Amino acid swaps in a minibinder against a Lachnospiraceae flavodoxin

The target was flavodoxin from Lachnospiraceae.

Target sequence: MKEKSMMRYKVVFASRTGNTELLAKKIYHAIDDPSKDIERISSSTSAFDADVYLVGFWVDRGTCSPEVMDFLDSIHNKDVILFGTCGTGQDEIYYNRLTRMISGLVPGDNRYLGTYLCQGKMPMTVRKRYEEWLKDEKMAARAEYMIRNFDEALLHPNEQDLDCAVGFVHRMLEKCSLSGGRELNTKE

Starting binder, 65 residues: MTYEEEKEKILERTRDFVKIAKKRTKEKQEEIFELLVQVSAHLGYLYILGMTEEEFMEFQKSLLQ

Structure prediction before any mutation:
């Protein structure tokens, strides 16, 4: 039986290969307040039992998973911080577009504070697909780029990615403390 | 596991995303759809999923229905 205790902070995440879980656990431990909880998303995950939600997702070719979509849609009148992993390496323009797109799923009665993204390792089936594309003259240059990106992704999330996630979260939590809760965000 | 199964899974996930996005204000929906098009183009959906230009255009149109 789930007990519906009220927490100050709740980390909620979906993770397929462990990348996002690693971030979620690091972030959870970095919250310097005992009134905190962490939970993998399930059909019974509550959006009513904390003041601040830190929601972790993984990107699969441009979108997040359906359980994250549903959970984001269920949050109302809260502070919301997002964090995630994706296979594509740091690309400022792409990450800006991706985070704006996914955060757009957060209902407008929440205060959305920001999103942190870092690279995460991908399964070998992805690399094998790109290797097949090397055989196609039209695809070869893009396949070579995608393979280089895959190989770099194997190194992520690394210690620097985790440290950056902690720094980002600390900056977001400072906003929560200064504003005192559920006020709607007036930024654009 | 097959290429076609993986393609359909990604397309269905995109449809799930749009379903939620359609609950937002009209201005927010427009922003999200523009970003979705830009993200899809950046990812090279034509090349990654093996779609022709015609197939990709039809998929984009179906999201607006």
């Amino acid at each position: 039986m789930k007990e519906k205790s009220m927490m100050r902070y709740k980390v909620v995440f979906a993770s397929r290969t462990g990348n996002t879980e690693l971030l979620a656990k690091k972030i959870y431990h970095a919250i310097d307040d005992p009134s905190k909880d962490i939970e993998r998303i399930s059909s019974s995950t509550s959006a009513f039992d904390a003041d601040v939600y830190l929601v972790g997702f993984w990107v699969d070719r441009g979108t997040c998973s359906p359980e994250v979509m549903d959970f984001l849609d269920s949050i109302h009148n809260k502070d919301v911080i997002l964090f995630g992993t994706c296979g594509t390496g740091q690309d400022e323009i792409y990450y800006n577009r991706l985070t704006r797109m996914i955060s757009g799923l957060v209902p407008g009665d929440n205060r959305y504070l920001g999103t942190y993204l870092c690279q995460g390792k991908m399964p070998m089936t992805v690399r094998k697909r790109y290797e097949e594309w090397l055989k196609d003259e039209k695809m070869a240059a893009r396949a070579e780029y995608m393979i280089r990106n895959f190989d770099e992704a194997l190194l992520h999330p690394n210690e620097q990615d985790l440290d950056c996630a902690v720094g980002f979260v600390h900056r977001m939590l400072e906003k929560c403390s200064l504003s005192g809760g559920r006020e709607l965000n007036t930024k654009e | 596991m097959t290429y076609e199964e993986e393609k359909e899974k990604i397309l269905e996930r995109t449809r799930d995303f749009v379903k939620i996005a359609k609950k937002r204000t009209k201005e927010k929906q427009e922003e999200i759809f523009e970003l979705l098009v830009q993200v899809s183009a950046h990812l090279g959906y034509l090349y990654i999923l093996g779609m022709t230009e015609e197939e990709f255009m039809e998929f984009q149109k179906s999201l607006l229905q």

Every structure and reported effect came from a model's prediction of the interface, and none was measured.

With p.Gln38Met, in the binder's second helix, its predicted hold on the target loosened greatly. Gln38 had lain against target Arg97 and hydrogen-bonded to it. Methionine, a poor partner for such a bond, met target Gly104 and Leu105 in a shifted pose, and the salt bridge from binder Glu31 to target Arg100 disappeared. The glutamine may have helped keep the helix in register. The starting design remained the baseline.

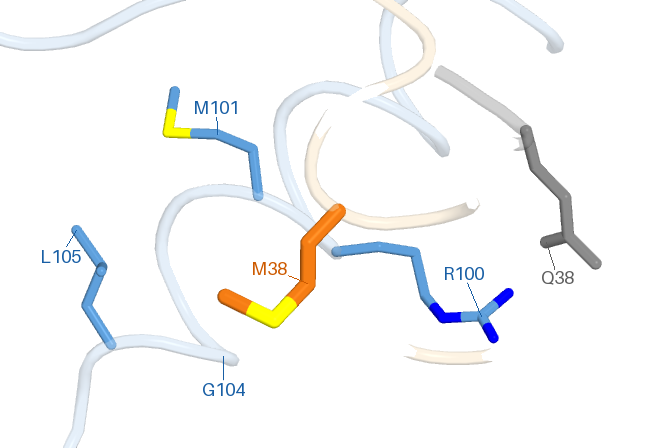
The swap p.Gln38Met near target Arg100, Met101, Gly104 and Leu105, with the old binder laid onto the new pose, the old side chain gray, the new one orange and target residues blue. Throughout, dashed lines are the polar contacts of just the one model drawn; the description keeps to bonds found in a majority of the models.

For the variant combining p.Phe17Leu and p.Lys28Ser, predicted binding fell sharply. The model could not place it reliably, and neither swap was kept. Phe17, in the first helix, had covered a largely nonpolar patch of target Thr63, Met69, Met101, Ile102 and Leu105, whereas Lys28, in the second, had only grazed target Gly104. Losing the broad aromatic ring was the likelier cause, although the swaps were not tested separately.

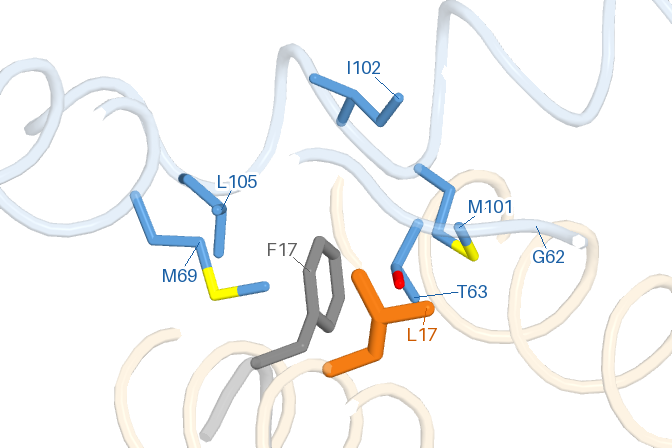
The swap p.Phe17Leu, laid onto the earlier pose, with target Thr63, Met69, Met101, Ile102 and Leu105.

For the binder carrying p.Val39Ile and p.Tyr47Lys, association with the target was predicted to be favored over the baseline. In the second helix, Ile39 retained valine's contacts with target Gly62, Arg97, Leu98 and Met101, though not Tyr94. In the third, Tyr47 had touched target Met139, but the lysine found no lasting partner, and binder Ile48 now reached that methionine. The larger isoleucine may have filled its site better, but neither swap could be credited alone. Both entered the baseline.

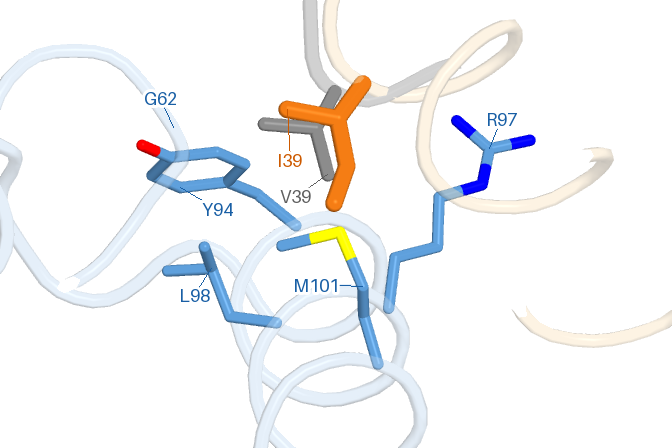
The swap p.Val39Ile among target Gly62, Tyr94, Arg97, Leu98 and Met101.

Modelled binding after p.Lys23Arg and p.Gln38Phe was much weaker. Arg23, in the first helix, preserved lysine's salt bridge to target Asp73. Phe38 gave up glutamine's hydrogen bond to target Arg97 and rested against Met101, while binder Glu6 lost its salt bridge to target Arg129. Together with the earlier methionine result, this suggested that position 38 needed a polar partner for Arg97, though a contribution from Arg23 could not be excluded. The variant was discarded.

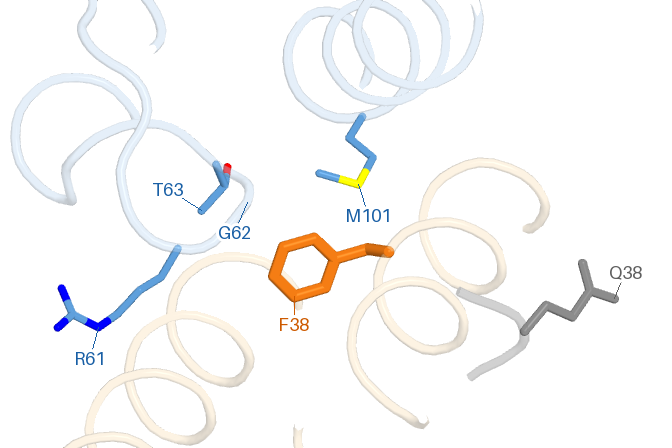
The swap p.Gln38Phe with target Arg61, Gly62, Thr63 and Met101, the old binder laid onto the new pose.

Upon p.Ile20Gln, the complex was predicted to form far less readily. Ile20, in the first helix, had sat against target Met69, Asp73 and Leu105, and with glutamine no dependable binding arrangement emerged. A polar amide was probably a poor substitute for a branched hydrocarbon beside the methionine and leucine. Isoleucine was retained.

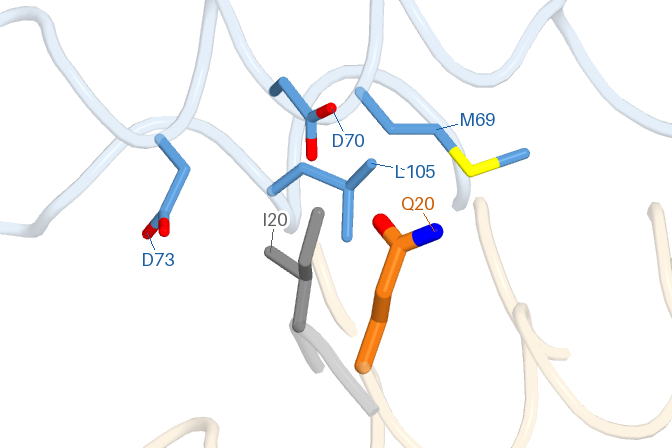
The swap p.Ile20Gln, laid onto the earlier pose, with target Met69, Asp70, Asp73 and Leu105.

The modelled interface after p.Leu43Asp was plausibly more stable. Leu43, in the second helix, had touched target Arg61 and Tyr94, with a backbone hydrogen bond to Arg142. Aspartate stayed against Tyr94 and added a hydrogen bond to it, which a leucine side chain cannot make. Elsewhere, binder Lys9 reached target Arg61, and binder Arg13 bonded to the backbone of target Asp60. The new bond to tyrosine probably helped, perhaps along with these adjustments, and Asp43 joined the baseline.

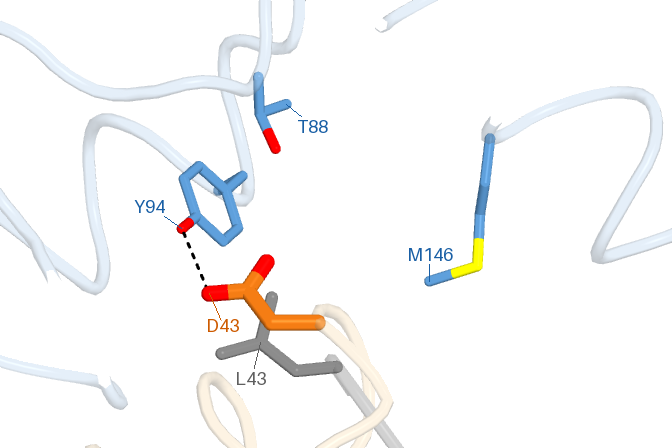
The swap p.Leu43Asp with target Thr88, Tyr94 and Met146, the old binder laid onto the new pose.

With p.Ile39Glu, the binder's predicted grip was essentially unchanged. In the baseline, Ile39 lay among target Gly62, Tyr94, Arg97, Leu98 and Met101. Glutamate lost Gly62 but still touched Tyr94, Leu98 and Met101, hydrogen-bonded to the tyrosine and formed a salt bridge with Arg97. These polar partners may have offset the cost of placing a charge beside nonpolar residues. The baseline kept isoleucine.

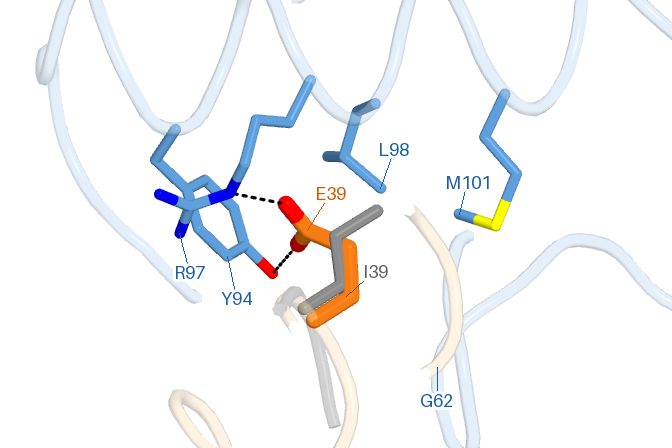
The swap p.Ile39Glu among target Gly62, Tyr94, Arg97, Leu98 and Met101.

In the case of p.Arg13Met, in the first helix, computed binding stayed put. Arg13 had hydrogen-bonded to the backbone of target Asp60 and Cys64, but also lay near the like charge of target Arg61. Methionine lacked both the bonds and the repulsion, and spread across target Asp60, Arg61, Thr63, Pro66 and Met69. The gains and losses apparently balanced, and the swap was not adopted.

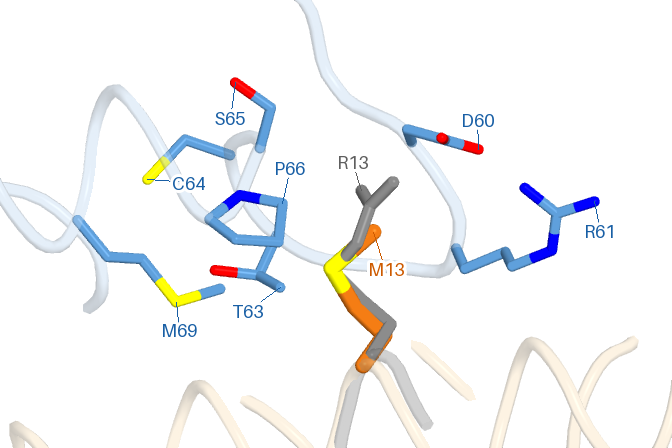
The swap p.Arg13Met beside target Asp60, Arg61, Thr63, Cys64, Pro66 and Met69.

For the binder carrying p.Arg24Ala and p.Asp43Ala, predicted association was strongly disfavored relative to the baseline. Arg24, in the loop after the first helix, had formed a salt bridge with target Asp73, bonded to the backbone of Leu105 and leaned on Pro107. Asp43 had bonded to target Tyr94. Neither alanine maintained a contact, so polar anchors were lost at two separate sites, and their shares in the decline could not be told apart. Both swaps were dropped.

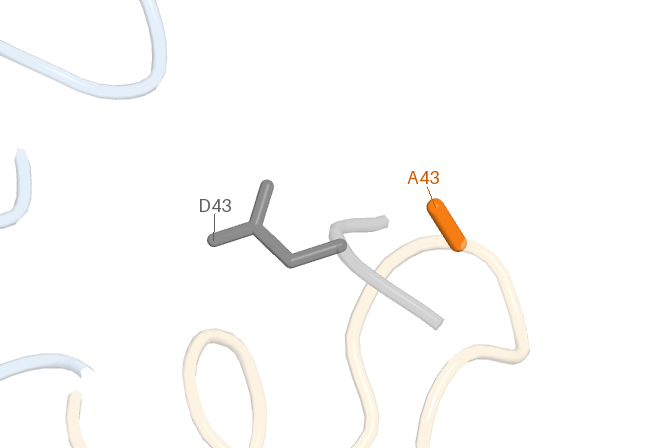
The swap p.Asp43Ala, with the old binder laid onto the new pose and no target residue near enough to be drawn.

Predicted binding after p.Ile10Val and p.Asp43Asn was about the same. Val10, in the first helix, still touched target Arg61, and Asn43 preserved the contact and hydrogen bond with target Tyr94, although binder His42 lost a hydrogen bond to target Arg142. This suggested that hydrogen bonding mattered more than negative charge at position 43. The baseline was left as it stood.

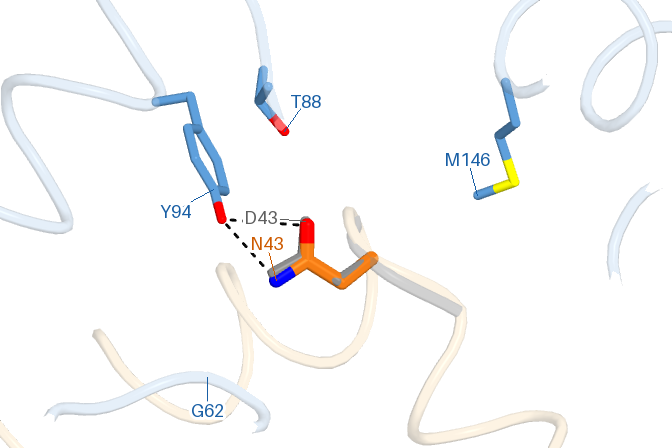
The swap p.Asp43Asn with target Gly62, Thr88, Tyr94 and Met146.

Upon p.Lys23Pro and p.Lys47Met, the complex was expected to form about as readily as before. Pro23 lost lysine's salt bridge to target Asp73. Lys47, which in this baseline lay against target Trp133 and Met139 and paired with Asp136, gave way to a methionine that kept only the nonpolar contacts. Neither salt bridge seemed essential, perhaps because both were peripheral and binder Arg24 also engaged Asp73. Neither swap was carried forward.

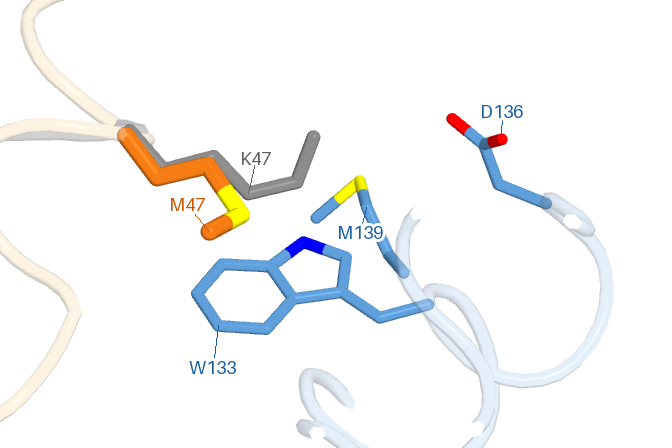
The swap p.Lys47Met beside target Trp133, Asp136 and Met139.

The predicted interface after p.Tyr45His, in the third helix, was plausibly as stable as before. Tyr45 had touched target Arg61 and Gly62 and hydrogen-bonded to the Arg61 backbone. The smaller histidine kept only the contact with Arg61, while the backbone of binder Asp43 gained a bond to target Arg142. The tyrosine's bond therefore appeared dispensable, but the baseline did not change.

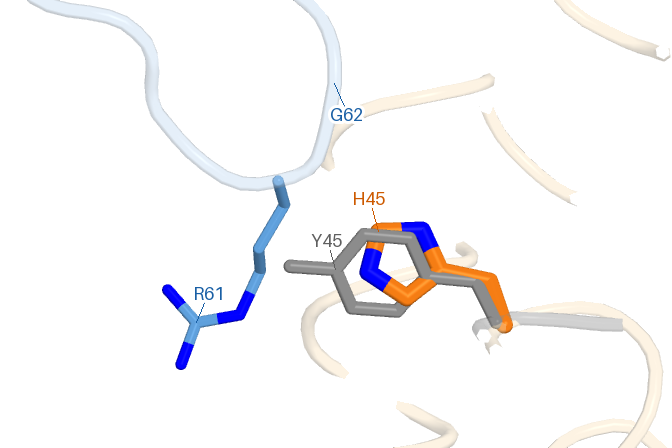
The swap p.Tyr45His with target Arg61 and Gly62, the old binder laid onto the new pose.

With p.Asp43Glu and p.Lys47Tyr, the modelled hold on the target was little altered. The longer Glu43 kept the hydrogen bond to target Tyr94 and added one to Thr88. Tyr47 still touched target Trp133 and Met139, and replaced the salt bridge to Asp136 with a hydrogen bond. Each residue seemed to do much the same job as its predecessor, and the pair was not adopted.

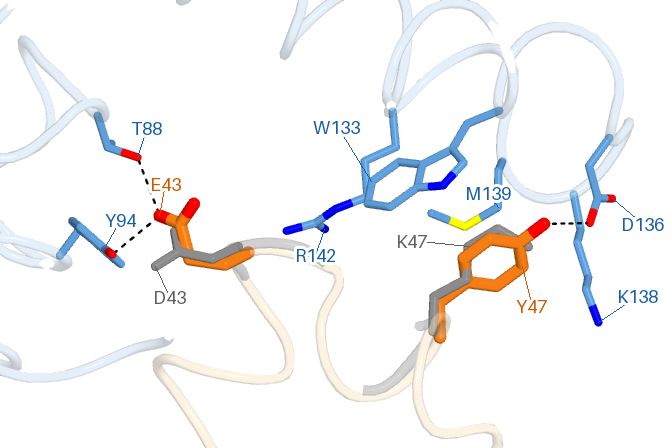
The swaps p.Asp43Glu and p.Lys47Tyr with target Thr88, Tyr94, Trp133, Asp136 and Met139.

As for p.Leu35Val with p.Ile39Met, both in the second helix, predicted binding held steady. Val35 kept leucine's contacts with target Arg97, Arg100 and Met101. Met39 lost Met101 but retained target Gly62, Tyr94, Arg97 and Leu98. This face of the target apparently accepted nonpolar side chains of several shapes. The baseline stayed in place.

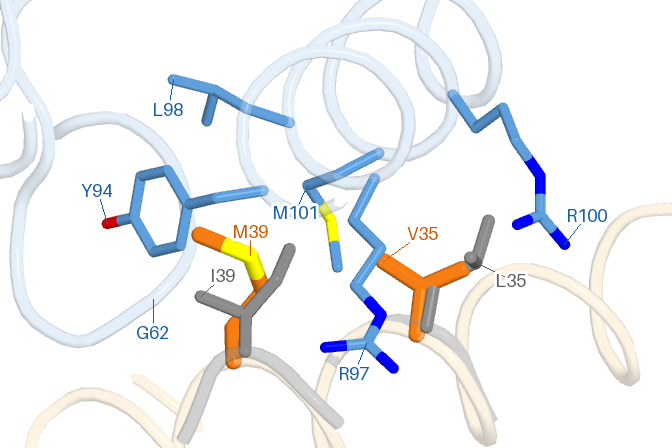
The swaps p.Leu35Val and p.Ile39Met against target Gly62, Tyr94, Arg97, Leu98, Arg100 and Met101.

For the binder carrying p.Tyr3Phe and p.Ile48Leu, computed association was on par with the baseline. Near the start of the first helix, Tyr3 had no persistent contact, whereas phenylalanine reached target Trp133. In the third helix, Leu48 kept isoleucine's contact with Trp133 but lost target Arg129. Rearranging nonpolar groups around the tryptophan seemed to bring no net benefit, and neither swap was kept.

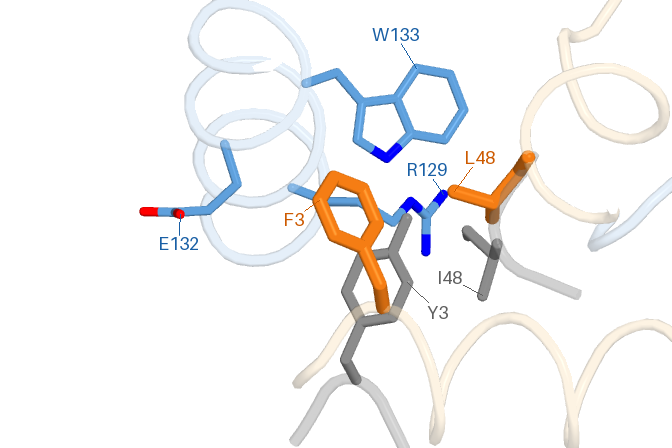
The swaps p.Tyr3Phe and p.Ile48Leu near target Arg129, Glu132 and Trp133.

Binding after p.Tyr3Lys was predicted to be much the same. Neither side chain engaged the target consistently, which probably explained the tolerance of so different a residue. Binder His42 lost a hydrogen bond to target Arg142 without evident cost, and the baseline kept tyrosine.

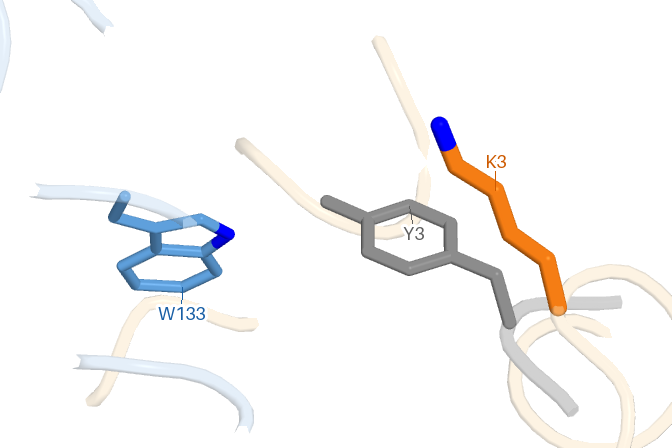
The swap p.Tyr3Lys near target Trp133.

The best design overall carried p.Val39Ile, p.Leu43Asp and p.Tyr47Lys. Its interface was modelled with confidence, and its predicted binding was far better than that of the starting binder.

Final binder: MTYEEEKEKILERTRDFVKIAKKRTKEKQEEIFELLVQISAHDGYLKILGMTEEEFMEFQKSLLQ

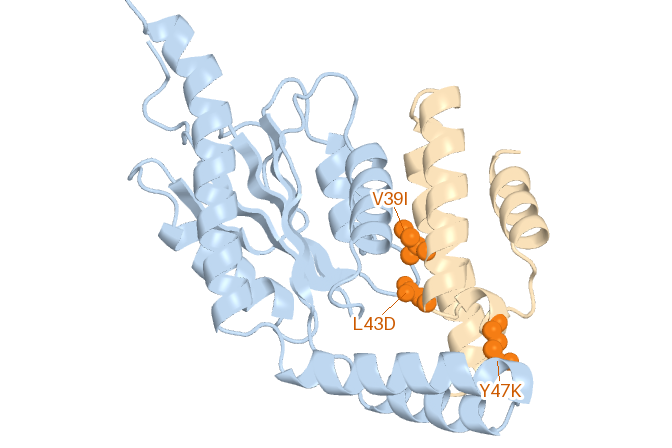
The whole final complex, with the target pale blue, the binder pale orange and the side chains that differ from the start as orange spheres.

Taken together, the predictions favored nonpolar cover for target Met69, Met101 and Leu105, supplied by isoleucine at binder position 20 and, on the evidence of a paired swap, phenylalanine at 17. Around this patch they favored polar partners: Gln38 for target Arg97, a hydrogen-bonding side chain such as aspartate, asparagine or glutamate at 43 for target Tyr94, and probably Arg24 for target Asp73 and the Leu105 backbone. Binder positions 35 and 39 suited aliphatic side chains, although 39 also accepted a glutamate that found polar partners. Positions 3, 10, 13, 23, 45, 47 and 48 tolerated the alternatives tried in the variants that matched the baseline. The changes to avoid, according to the predictions, were glutamine at 20, a nonpolar replacement for Gln38, leucine at 17 together with serine at 28, and trimming both Arg24 and Asp43 to alanine.